The target is a ribbon-helix-helix domain protein from Ruminococcus, the antitoxin half of a toxin-antitoxin system. The binder is a nanobody of 112 residues, and it meets the target mostly through its three variable loops, CDR1, CDR2 and CDR3. Every structure and every binding effect described here is computed; nothing has been measured at the bench. Both chains are numbered sequentially from their first residue.

Target sequence: MKKFTAYDIEWDVEIDEVYEIFSKMTAHNAAEVLTISEKEYSAMGINEKHELIRDRIHHNRISASDIADLPETVEIPAEFGIVSEKDNMEDVTDWLSDKYGYCINGYKVKEM

Starting binder sequence: EVQLVESGGGLVQAGGSLRLSCVASGITSKLNYMAWYRQPPGNERDWVATIRRDGITYADSVKGRFTVSRDNAKNTLYLQMNSLEPEDTATYYCWDLVREIWGQGTLVTVSS

The predicted pose of the binder on its target:
Amino acid sequence: MKKFTAYDIEWDVEIDEVYEIFSKMTAHNAAEVLTISEKEYSAMGINEKHELIRDRIHHNRISASDIADLPETVEIPAEFGIVSEKDNMEDVTDWLSDKYGYCINGYKVKEM
Amino acid sequence: EVQLVESGGGLVQAGGSLRLSCVASGITSKLNYMAWYRQPPGNERDWVATIRRDGITYADSVKGRFTVSRDNAKNTLYLQMNSLEPEDTATYYCWDLVREIWGQGTLVTVSS
């Protein structure tokens, strides 16, 4: 009974969605996540906050997919009938994208 | 729905150890933006530690005695508490910085 996992999933998260998530957080929590003082963050205008968010993503200090609550690893349901890592994964990709609501830039598959 | 449930609290002698757990349900990303707080009896909640994607920070009062870790496969955040002092007596809460959700808390009582 072979089981397979999609891993290192690269989600296509639009930056505007990340901005929106931060805009709904308290300044205290947003500053904590972005590694900046609350005083400094609260003094920023919206464009400065967006630039900070982009900077932290660019330098891999935060993860857009983590912020959007997206998994890096998902077990592939057995009903897809995957028997090899080399199988066509088009149906799996469509299922992942439909399940989580995001386009996928890529992922890897491994036997569990 | 997102829920955080703490456990592992109890009565312990000064100098002893406890490990607290925080099980996160309804979160599908890695637990990269979480914190531990504590509320001593009759006092306000105090920050204990924060875990982010790029590191962990601790309150000065617990540095060297407390360690935060996580097991993403179990969606669980841990707080290992060593060399406990009566001043560590509190209800301990886990906190999700991005979703701004508190757990229900677990009581730790340290007797002399």
């Amino acid at each position: 009974m072979k089981k397979f996992t999609a891993y290192d999933i690269e989600w296509d998260v639009e930056i505007d969605e990340v901005y929106e998530i931060f805009s709904k957080m308290t300044a205290h929590n947003a500053a904590e996540v972005l590694t900046i003082s609350e005083k400094e963050y609260s003094a920023m205008g919206i464009n400065e906050k967006h630039e900070l968010i982009r900077d932290r993503i660019h330098h891999n200090r935060i993860s857009a997919s983590d912020i959007a609550d997206l998994p890096e690893t998902v077990e592939i349901p057995a009903e897809f009938g995957i028997v090899s890592e080399k199988d066509n994964m088009e149906d799996v990709t469509d299922w992942l994208s439909d399940k989580y609501g995001y386009c996928i830039n890529g992922y890897k598959v491994k036997e569990m | 729905e997102v829920q955080l449930v703490e456990s592992g609290g109890g009565l312990v002698q000064a100098g002893g150890s406890l490990r607290l757990s925080c099980v996160a349900s309804g979160i599908t990303s890695k637990l990269n933006y979480m914190a531990w707080y504590r509320q001593p009896p009759g006092n306000e909640r105090d920050w204990v530690a924060t875990i982010r994607r790029d590191g962990i920070t601790y309150a000065d009062s617990v540095k060297g005695r407390f360690t935060v870790s996580r097991d993403n496969a179990k969606n669980t955040l841990y707080l290992q508490m060593n060399s406990l002092e009566p001043e560590d007596t509190a209800t301990y809460y886990c906190w999700d910085l991005v979703r701004e959700i508190w757990g229900q808390g677990t009581l730790v009582t340290v007797s002399s």

How does the starting design sit? In the model, CDR1 lies along an acidic stretch of the target: S29 and N32 meet D66, T28 and S29 meet D69, and K30 forms a salt bridge with E72. Y33 reaches a greasy patch made by the target's V33, I62 and I67. In CDR2, R52 pairs with E32, R53 with D66, and D54 with R61. In CDR3, W95 and L97 rest near N29, R99 pairs with D69, and E100 settles by M25, T26 and N29. Each round below tests one or more replacements on the working design, which is the best design so far.

## Round 1: position 29

Is S to R at position 29 a neutral change as far as binding goes?

No, it's predicted to be strongly detrimental, so the working design keeps S29. This serine is small and well used: its side chain hydrogen-bonds to D66's backbone, and its own backbone bonds to D69. With R29, the model can't settle on a reliable placement for the binder. A positive charge beside D66 and D69 sounds attractive on paper, so the old contacts alone don't explain the size of the drop.

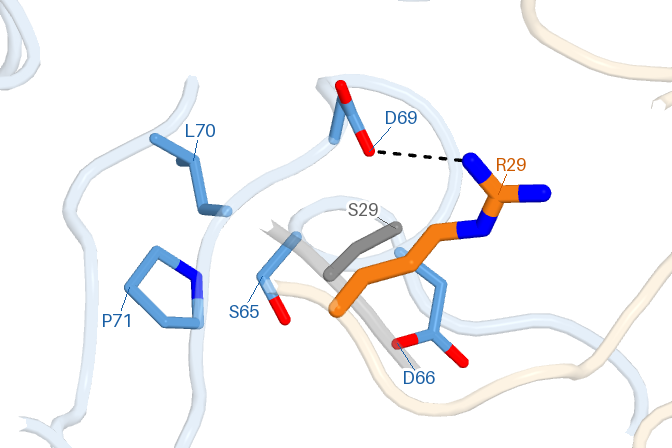
S to R at position 29, with the old side chain in gray, the new one in orange and the target's S65, D66, D69, L70 and P71 in blue. Here and below, any dashes link polar atoms that lie close in one sampled model; the description keeps to bonds found in a majority of the models.

## Round 2: position 27

I to V at position 27: keep or toss, binding-wise?

Either. Predicted binding is about the same, and the working design stays as it is, with I27. This residue sits at the edge of CDR1, where it only grazes the target's D69. V27 does just the same. Both side chains are greasy and similar in shape, which probably explains why so little changes.

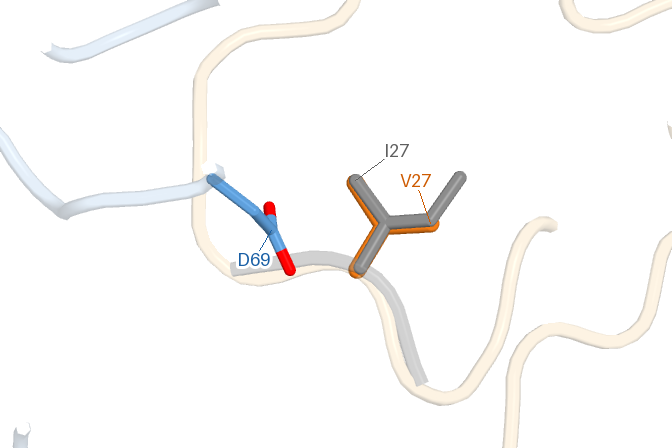
I to V at position 27, near the target's D69.

## Round 3: positions 27, 53 and 99

Hey, I to S at position 27, R to F at position 53 and R to Y at position 99: good idea or bad idea for binding?

Bad idea; predicted binding drops a long way, and none of the three is adopted. R53 bonds to N60 and forms a salt bridge with D66, while R99 forms one with D69. F53 and Y99 carry no positive charge to offer those acids, which may be part of the trouble. The model finds no trustworthy pose for the trio, and the round can't say which replacement does the damage.

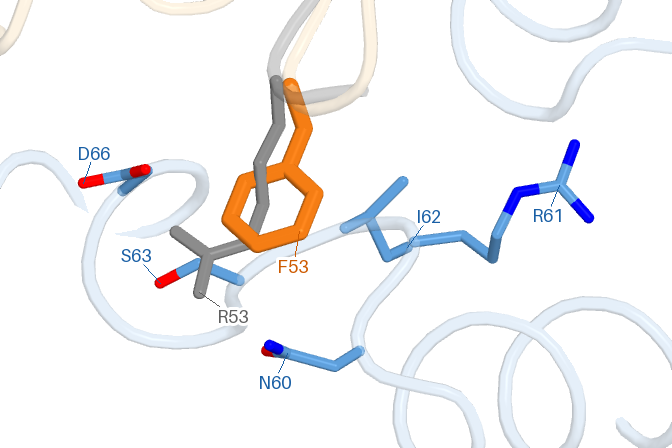
R to F at position 53, with the variant laid onto the earlier design's pose, near the target's N60, R61, I62, S63 and D66.

## Round 4: position 97

Does L to T at position 97 make this binder stickier to the target?

No, far less sticky by prediction, so L97 stays. In the working design, L97 sits in CDR3 against E32 and V33, and its backbone bonds to N29. T97 is smaller and more polar, so it likely covers V33 less well. With this single replacement the predicted pose is no longer dependable, which means the fate of each contact can't be read off.

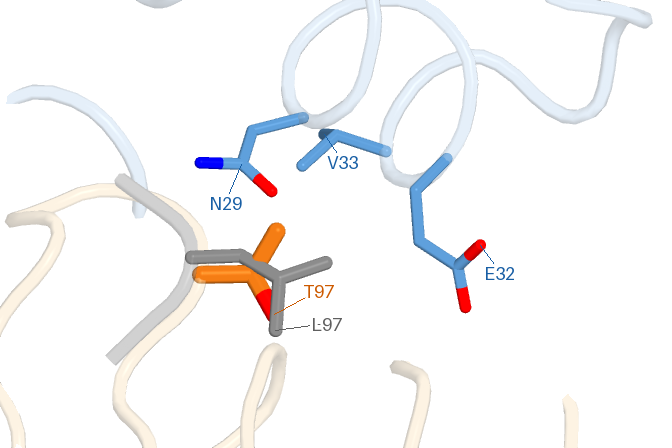
L to T at position 97, near the target's N29, E32 and V33.

## Round 5: position 27

Is I to T at position 27 a neutral change as far as binding goes?

No, it's detrimental, and the predicted loss is large. The working design holds on to I27. The residue itself still only grazes D69, as before. The changes show up next door, where T28's side chain loses a bond to D69 and S29 loses its bond to D66's backbone. Threonine is close to valine in size but polar, so a greasy side chain may be what keeps this end of CDR1 in order.

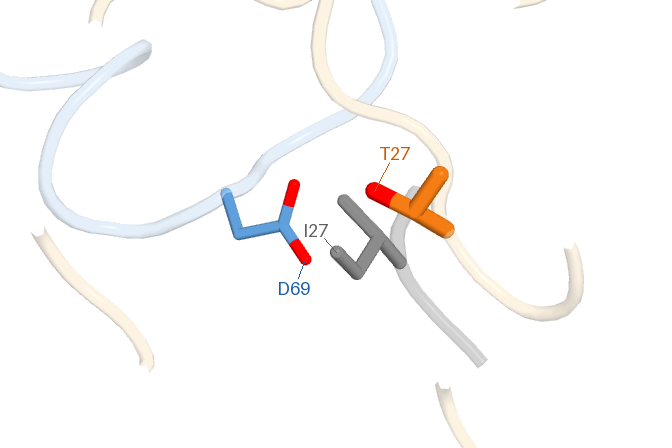
I to T at position 27, near the target's D69.

## Round 6: position 28

T to N at position 28: keep or toss, binding-wise?

Keep; predicted binding improves, and N28 joins the working design. T28 bonds to D69 through both its backbone and its side chain. N28 still bonds to D69 both ways, and now also rests against D69, P71 and Y100. Asparagine is a little longer and has a polar amide, so it can plausibly serve D69 while covering more of the surface around it. As this is the only replacement in the round, the gain belongs to it.

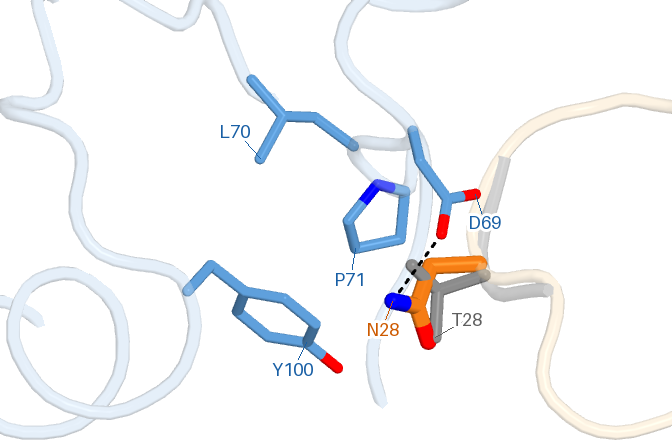
T to N at position 28, near the target's D69, L70, P71 and Y100.

## Round 7: positions 28, 33 and 53

Hey, N back to T at position 28, Y to F at position 33 and R to Y at position 53: good idea or bad idea for binding?

Bad idea; the predicted drop is large, and the working design keeps N28, Y33 and R53. T28 still touches P71 and Y100. F33 stays against V33 and I62 but loses Y33's bond to S63's backbone and its contact with I67. Y53 keeps only R61, giving up the bonds to N60 and the salt bridge with D66. Losing that charge pair is a likely contributor, though the three replacements can't be separated.

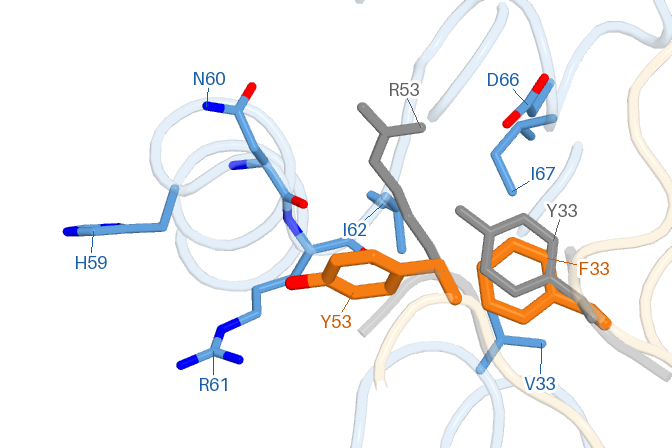
R to Y at position 53 and Y to F at position 33, near the target's V33, H59, N60, R61, I62, D66 and I67.

## Round 8: position 99

Does R to E at position 99 make this binder stickier to the target?

No, it's predicted to be far less sticky, and R99 remains. R99 sits in CDR3, where it forms a salt bridge with D69 and bonds to D66's backbone. E99 reverses the charge, putting an acid where the target already has acids. Repulsion is the natural inference: the whole binder shifts to a different predicted pose, and E99 ends up without a lasting partner on the target.

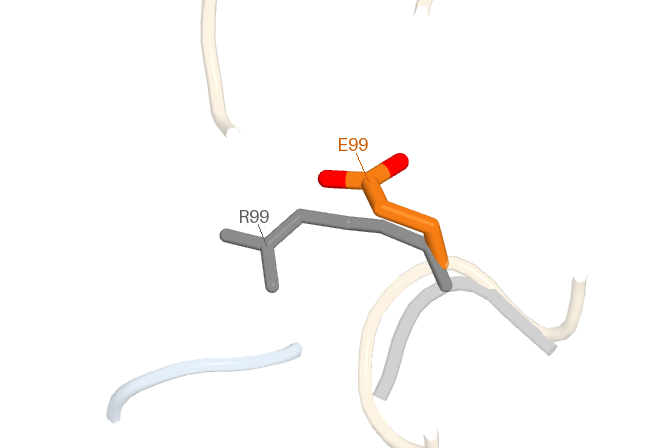
R to E at position 99, with the old binder laid onto the new pose and no target residue close enough to be drawn.

## Round 9: positions 28, 32, 33 and 53

Is N back to T at position 28, along with N to S at position 32, Y to F at position 33 and R to Y at position 53, a neutral change as far as binding goes?

No, it's detrimental, with a large predicted loss; the working design is unchanged. Much of the contact survives. T28 still bonds to D69, S32 still bonds to D66, and Y53 now bonds to D66 while resting on R61, I62 and S63. But F33 again lacks the bond to S63's backbone, and T50 in CDR2 loses its bond to E32. Y53's bond to D66 may be a poor stand-in for a full salt bridge, though the blame is shared among all four.

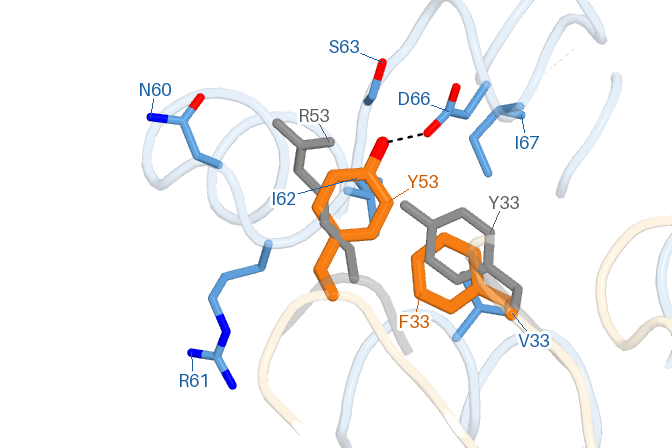
R to Y at position 53 and Y to F at position 33, near the target's V33, N60, R61, I62, S63, D66 and I67.

## Round 10: position 29

S to N at position 29: keep or toss, binding-wise?

Toss; predicted binding worsens by a wide margin, and S29 stays. N29 is hardly idle: it bonds to D66 and to L70's backbone, and its own backbone still holds D69. The costs appear at its neighbors, where N28's side chain loses its bond to D69 and R53 loses one to N60's backbone. The larger side chain may disturb the loop around it, but these contacts don't fully account for so big a fall.

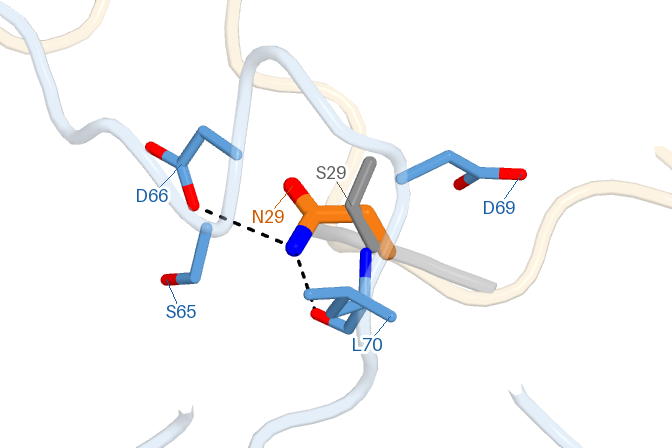
S to N at position 29, near the target's S65, D66, D69 and L70.

## Round 11: positions 28, 97 and 99

Hey, N back to T at position 28, L to I at position 97 and R to K at position 99: good idea or bad idea for binding?

Bad idea; binding is predicted to drop far, and all three are left out. On paper these are mild replacements: I97 is as greasy as L97, and K99 keeps the positive charge that faces D69. Yet the model can't place the variant reliably, so there are no new contacts to compare. The contacts don't explain the result, and the round doesn't show which replacement matters most.

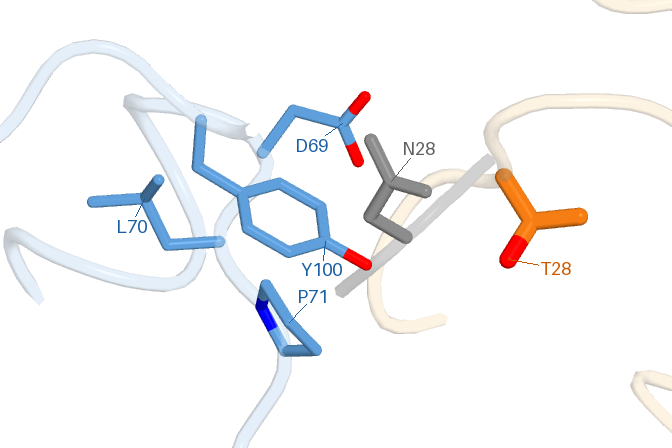
N to T at position 28, with the variant laid onto the earlier design's pose, near the target's D69, L70, P71 and Y100.

## Round 12: positions 29, 52 and 97

Does S to H at position 29, with R to N at position 52 and L to E at position 97, make this binder stickier to the target?

No, much less sticky by prediction, and the working design keeps S29, R52 and L97. R52 sits in CDR2 and forms a salt bridge with E32, which N52 has no charge to replace. E97 brings a negative charge close to that same E32, where L97 had offered a greasy surface. Lost attraction and added repulsion around E32 are a reasonable guess at the cause, but the pose is unreliable and the three arrive together.

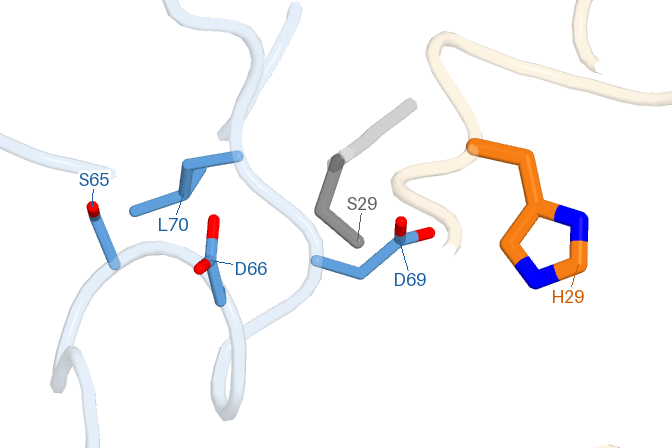
S to H at position 29, with the variant laid onto the earlier design's pose, near the target's S65, D66, D69 and L70.

## Round 13: positions 52, 97 and 100

Is R to K at position 52, with L to Y at position 97 and E to Q at position 100, a neutral change as far as binding goes?

No, it's beneficial: predicted binding improves, and K52, Y97 and Q100 all enter the working design. K52 keeps the salt bridge with E32 and adds a bond to T35. Y97 lies against N29 and E32, giving up L97's backbone bond to N29 and its contact with V33. Q100 still bonds to N29 and T26's backbone, and now reaches K24's backbone too. T50 loses its bond to E32. Keeping a positive charge opposite E32 probably helps, but no single replacement can claim the gain.

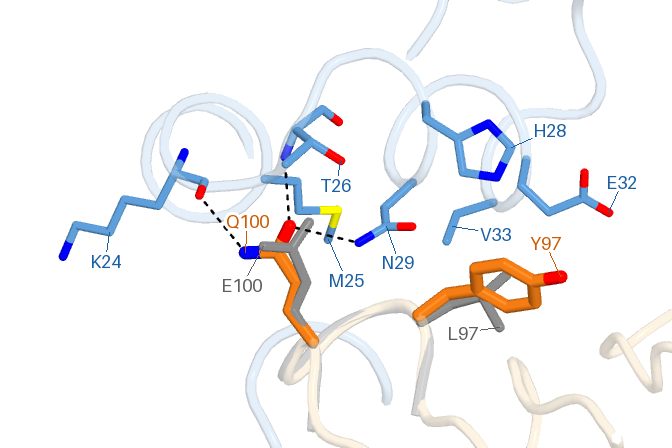
E to Q at position 100 and L to Y at position 97, near the target's K24, M25, T26, H28, N29, E32 and V33.

## Round 14: positions 28, 33, 53 and 54

N to D at position 28, Y to K at position 33, R to E at position 53 and D to N at position 54: keep or toss, binding-wise?

Toss; predicted binding worsens greatly, and the working design keeps all four of its residues. Charge is the likely theme. D28 would sit by D69 and E53 by D66, acid facing acid, while K33 would put a charge on the greasy patch of V33, I62 and I67. N54 gives up the charge that pairs with R61. The model offers no reliable pose, so the share of each stays unknown.

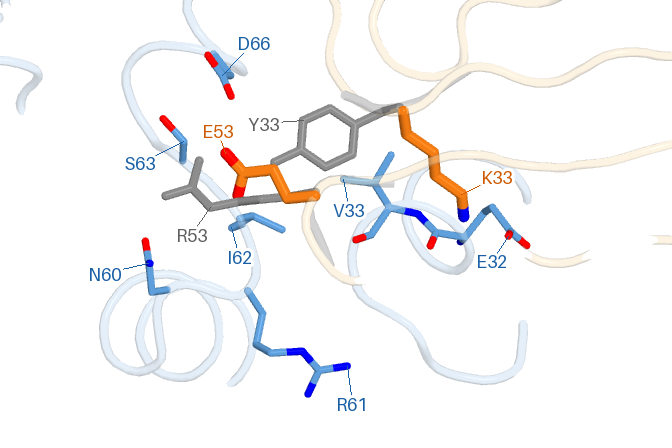
Y to K at position 33 and R to E at position 53, with the variant laid onto the earlier design's pose, near the target's E32, V33, N60, R61, I62, S63 and D66.

## Round 15: positions 52, 53, 97 and 98

Hey, K back to R at position 52, R to Y at position 53, Y to I at position 97 and V to I at position 98: good idea or bad idea for binding?

Bad idea; predicted binding drops, though less steeply than in many earlier rounds, and none of the four is taken up. R52 now bonds to V33's backbone and T35 but loses its salt bridge with E32. Y53 touches N60, R61, I62 and S63 without R53's link to D66. I97 rests on E32 and V33, and I98 moves from M25 to I67. The lost charge pairs probably outweigh the added greasy contact, but the round can't isolate one culprit.

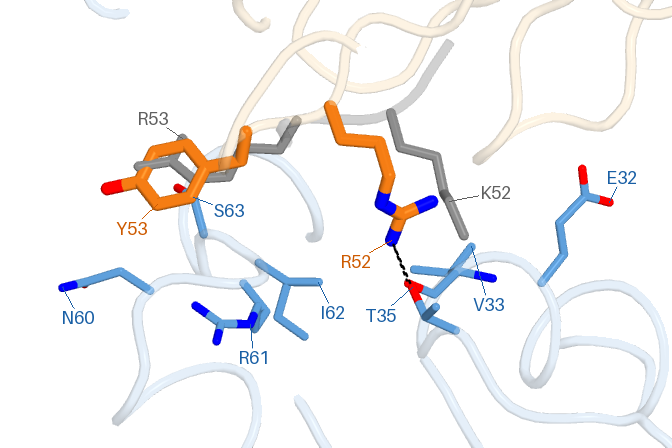
R to Y at position 53 and K to R at position 52, near the target's E32, V33, T35, N60, R61, I62 and S63.

## Round 16: positions 29, 33, 53 and 98

Does S to R at position 29, with Y to F at position 33, R to K at position 53 and V to I at position 98, make this binder stickier to the target?

Yes, stickier by prediction, and all four replacements carry forward. R29 forms a salt bridge with D69 while its backbone still bonds there. I98 keeps M25 and adds V33 and I67. There are costs as well: F33 loses the bond to S63's backbone, and K53 loses the salt bridge with D66 and the bonds to N60, though it still rests on N60, R61 and I62. New charge pairing and greasy cover may outweigh those losses. The gain belongs to the group, since R29 alone fares badly in the starting design.

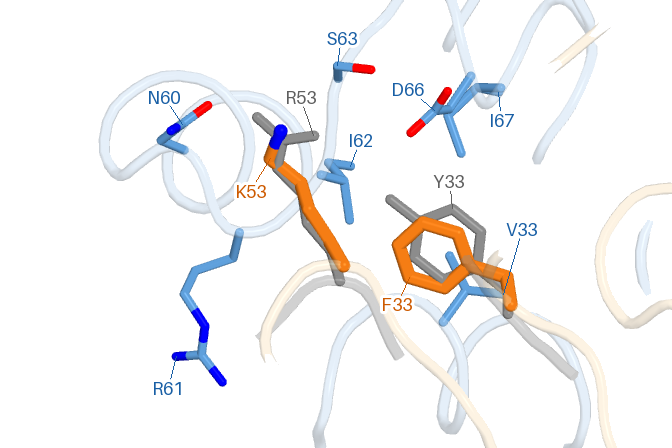
R to K at position 53 and Y to F at position 33, near the target's V33, N60, R61, I62, S63, D66 and I67.

## Round 17: position 97

Is Y back to L at position 97 a neutral change as far as binding goes?

Yes, about neutral by prediction, and the working design keeps Y97. L97 recovers its backbone bond to N29 and its contact with V33, and T50 bonds to E32 again. In exchange, K52 loses its salt bridge with E32 and Q100 its bond to N29. Gains and losses seem roughly to cancel, which suggests that this spot accepts either a large aromatic or a greasy leucine.

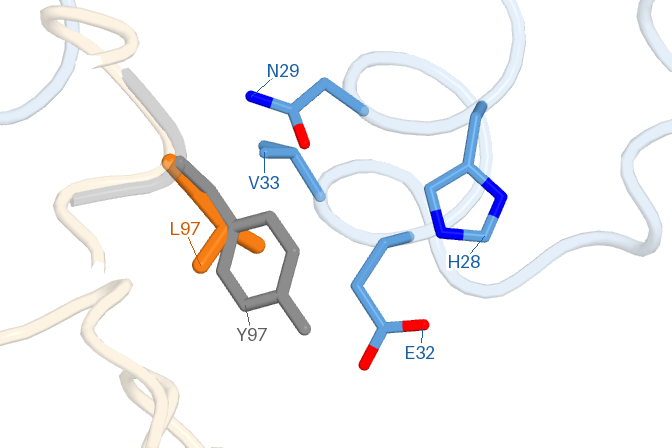
Y to L at position 97, near the target's H28, N29, E32 and V33.

## What does this target want from a binder?

The best design overall is the one that emerges from round 16, and it is predicted to bind far better than the starting design.

Best design sequence: EVQLVESGGGLVQAGGSLRLSCVASGINRKLNFMAWYRQPPGNERDWVATIKKDGITYADSVKGRFTVSRDNAKNTLYLQMNSLEPEDTATYYCWDYIRQIWGQGTLVTVSS

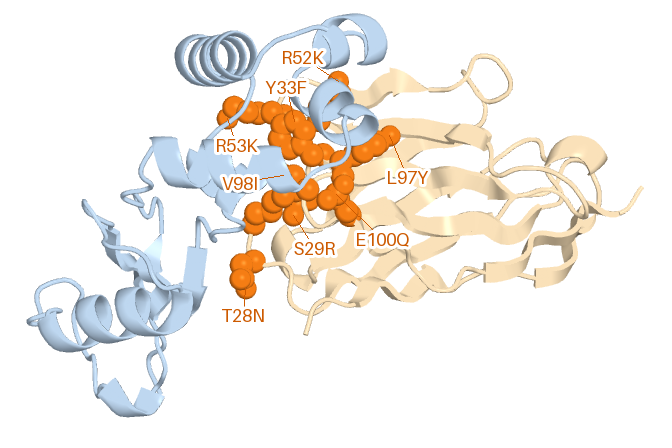
The whole final complex, with the target in pale blue, the binder in pale orange and the side chains that differ from the start as orange spheres.

Above all, the predictions favor positive charge against the target's acids. R99 faces D69, and reversing its charge alone is very costly. Position 52 does well with K or R near E32, and position 53 with K or R near D66; every uncharged or acidic replacement at either place falls in a losing group. K30 pairs with E72 throughout but is never tested.

Position 28 favors N, the one gain that a single replacement isolates. Position 29 is touchier: S works, N alone fails, and R fails alone yet belongs to a winning group, so its value seems to depend on its surroundings.

Greasy contact matters too. Position 27 wants I or V rather than T. Position 97 accepts L or Y, but T alone is costly. Position 33 suits an aromatic side chain against V33 and I62, with F appearing in both losing and winning groups. I98 has a similarly mixed record, and Q100 is seen only in a winning group.

What should be avoided? Acids facing D66, D69 or E32, and small polar side chains at positions 27 and 97. D54, which pairs with R61, also looks worth keeping, though its only replacement comes in a losing group.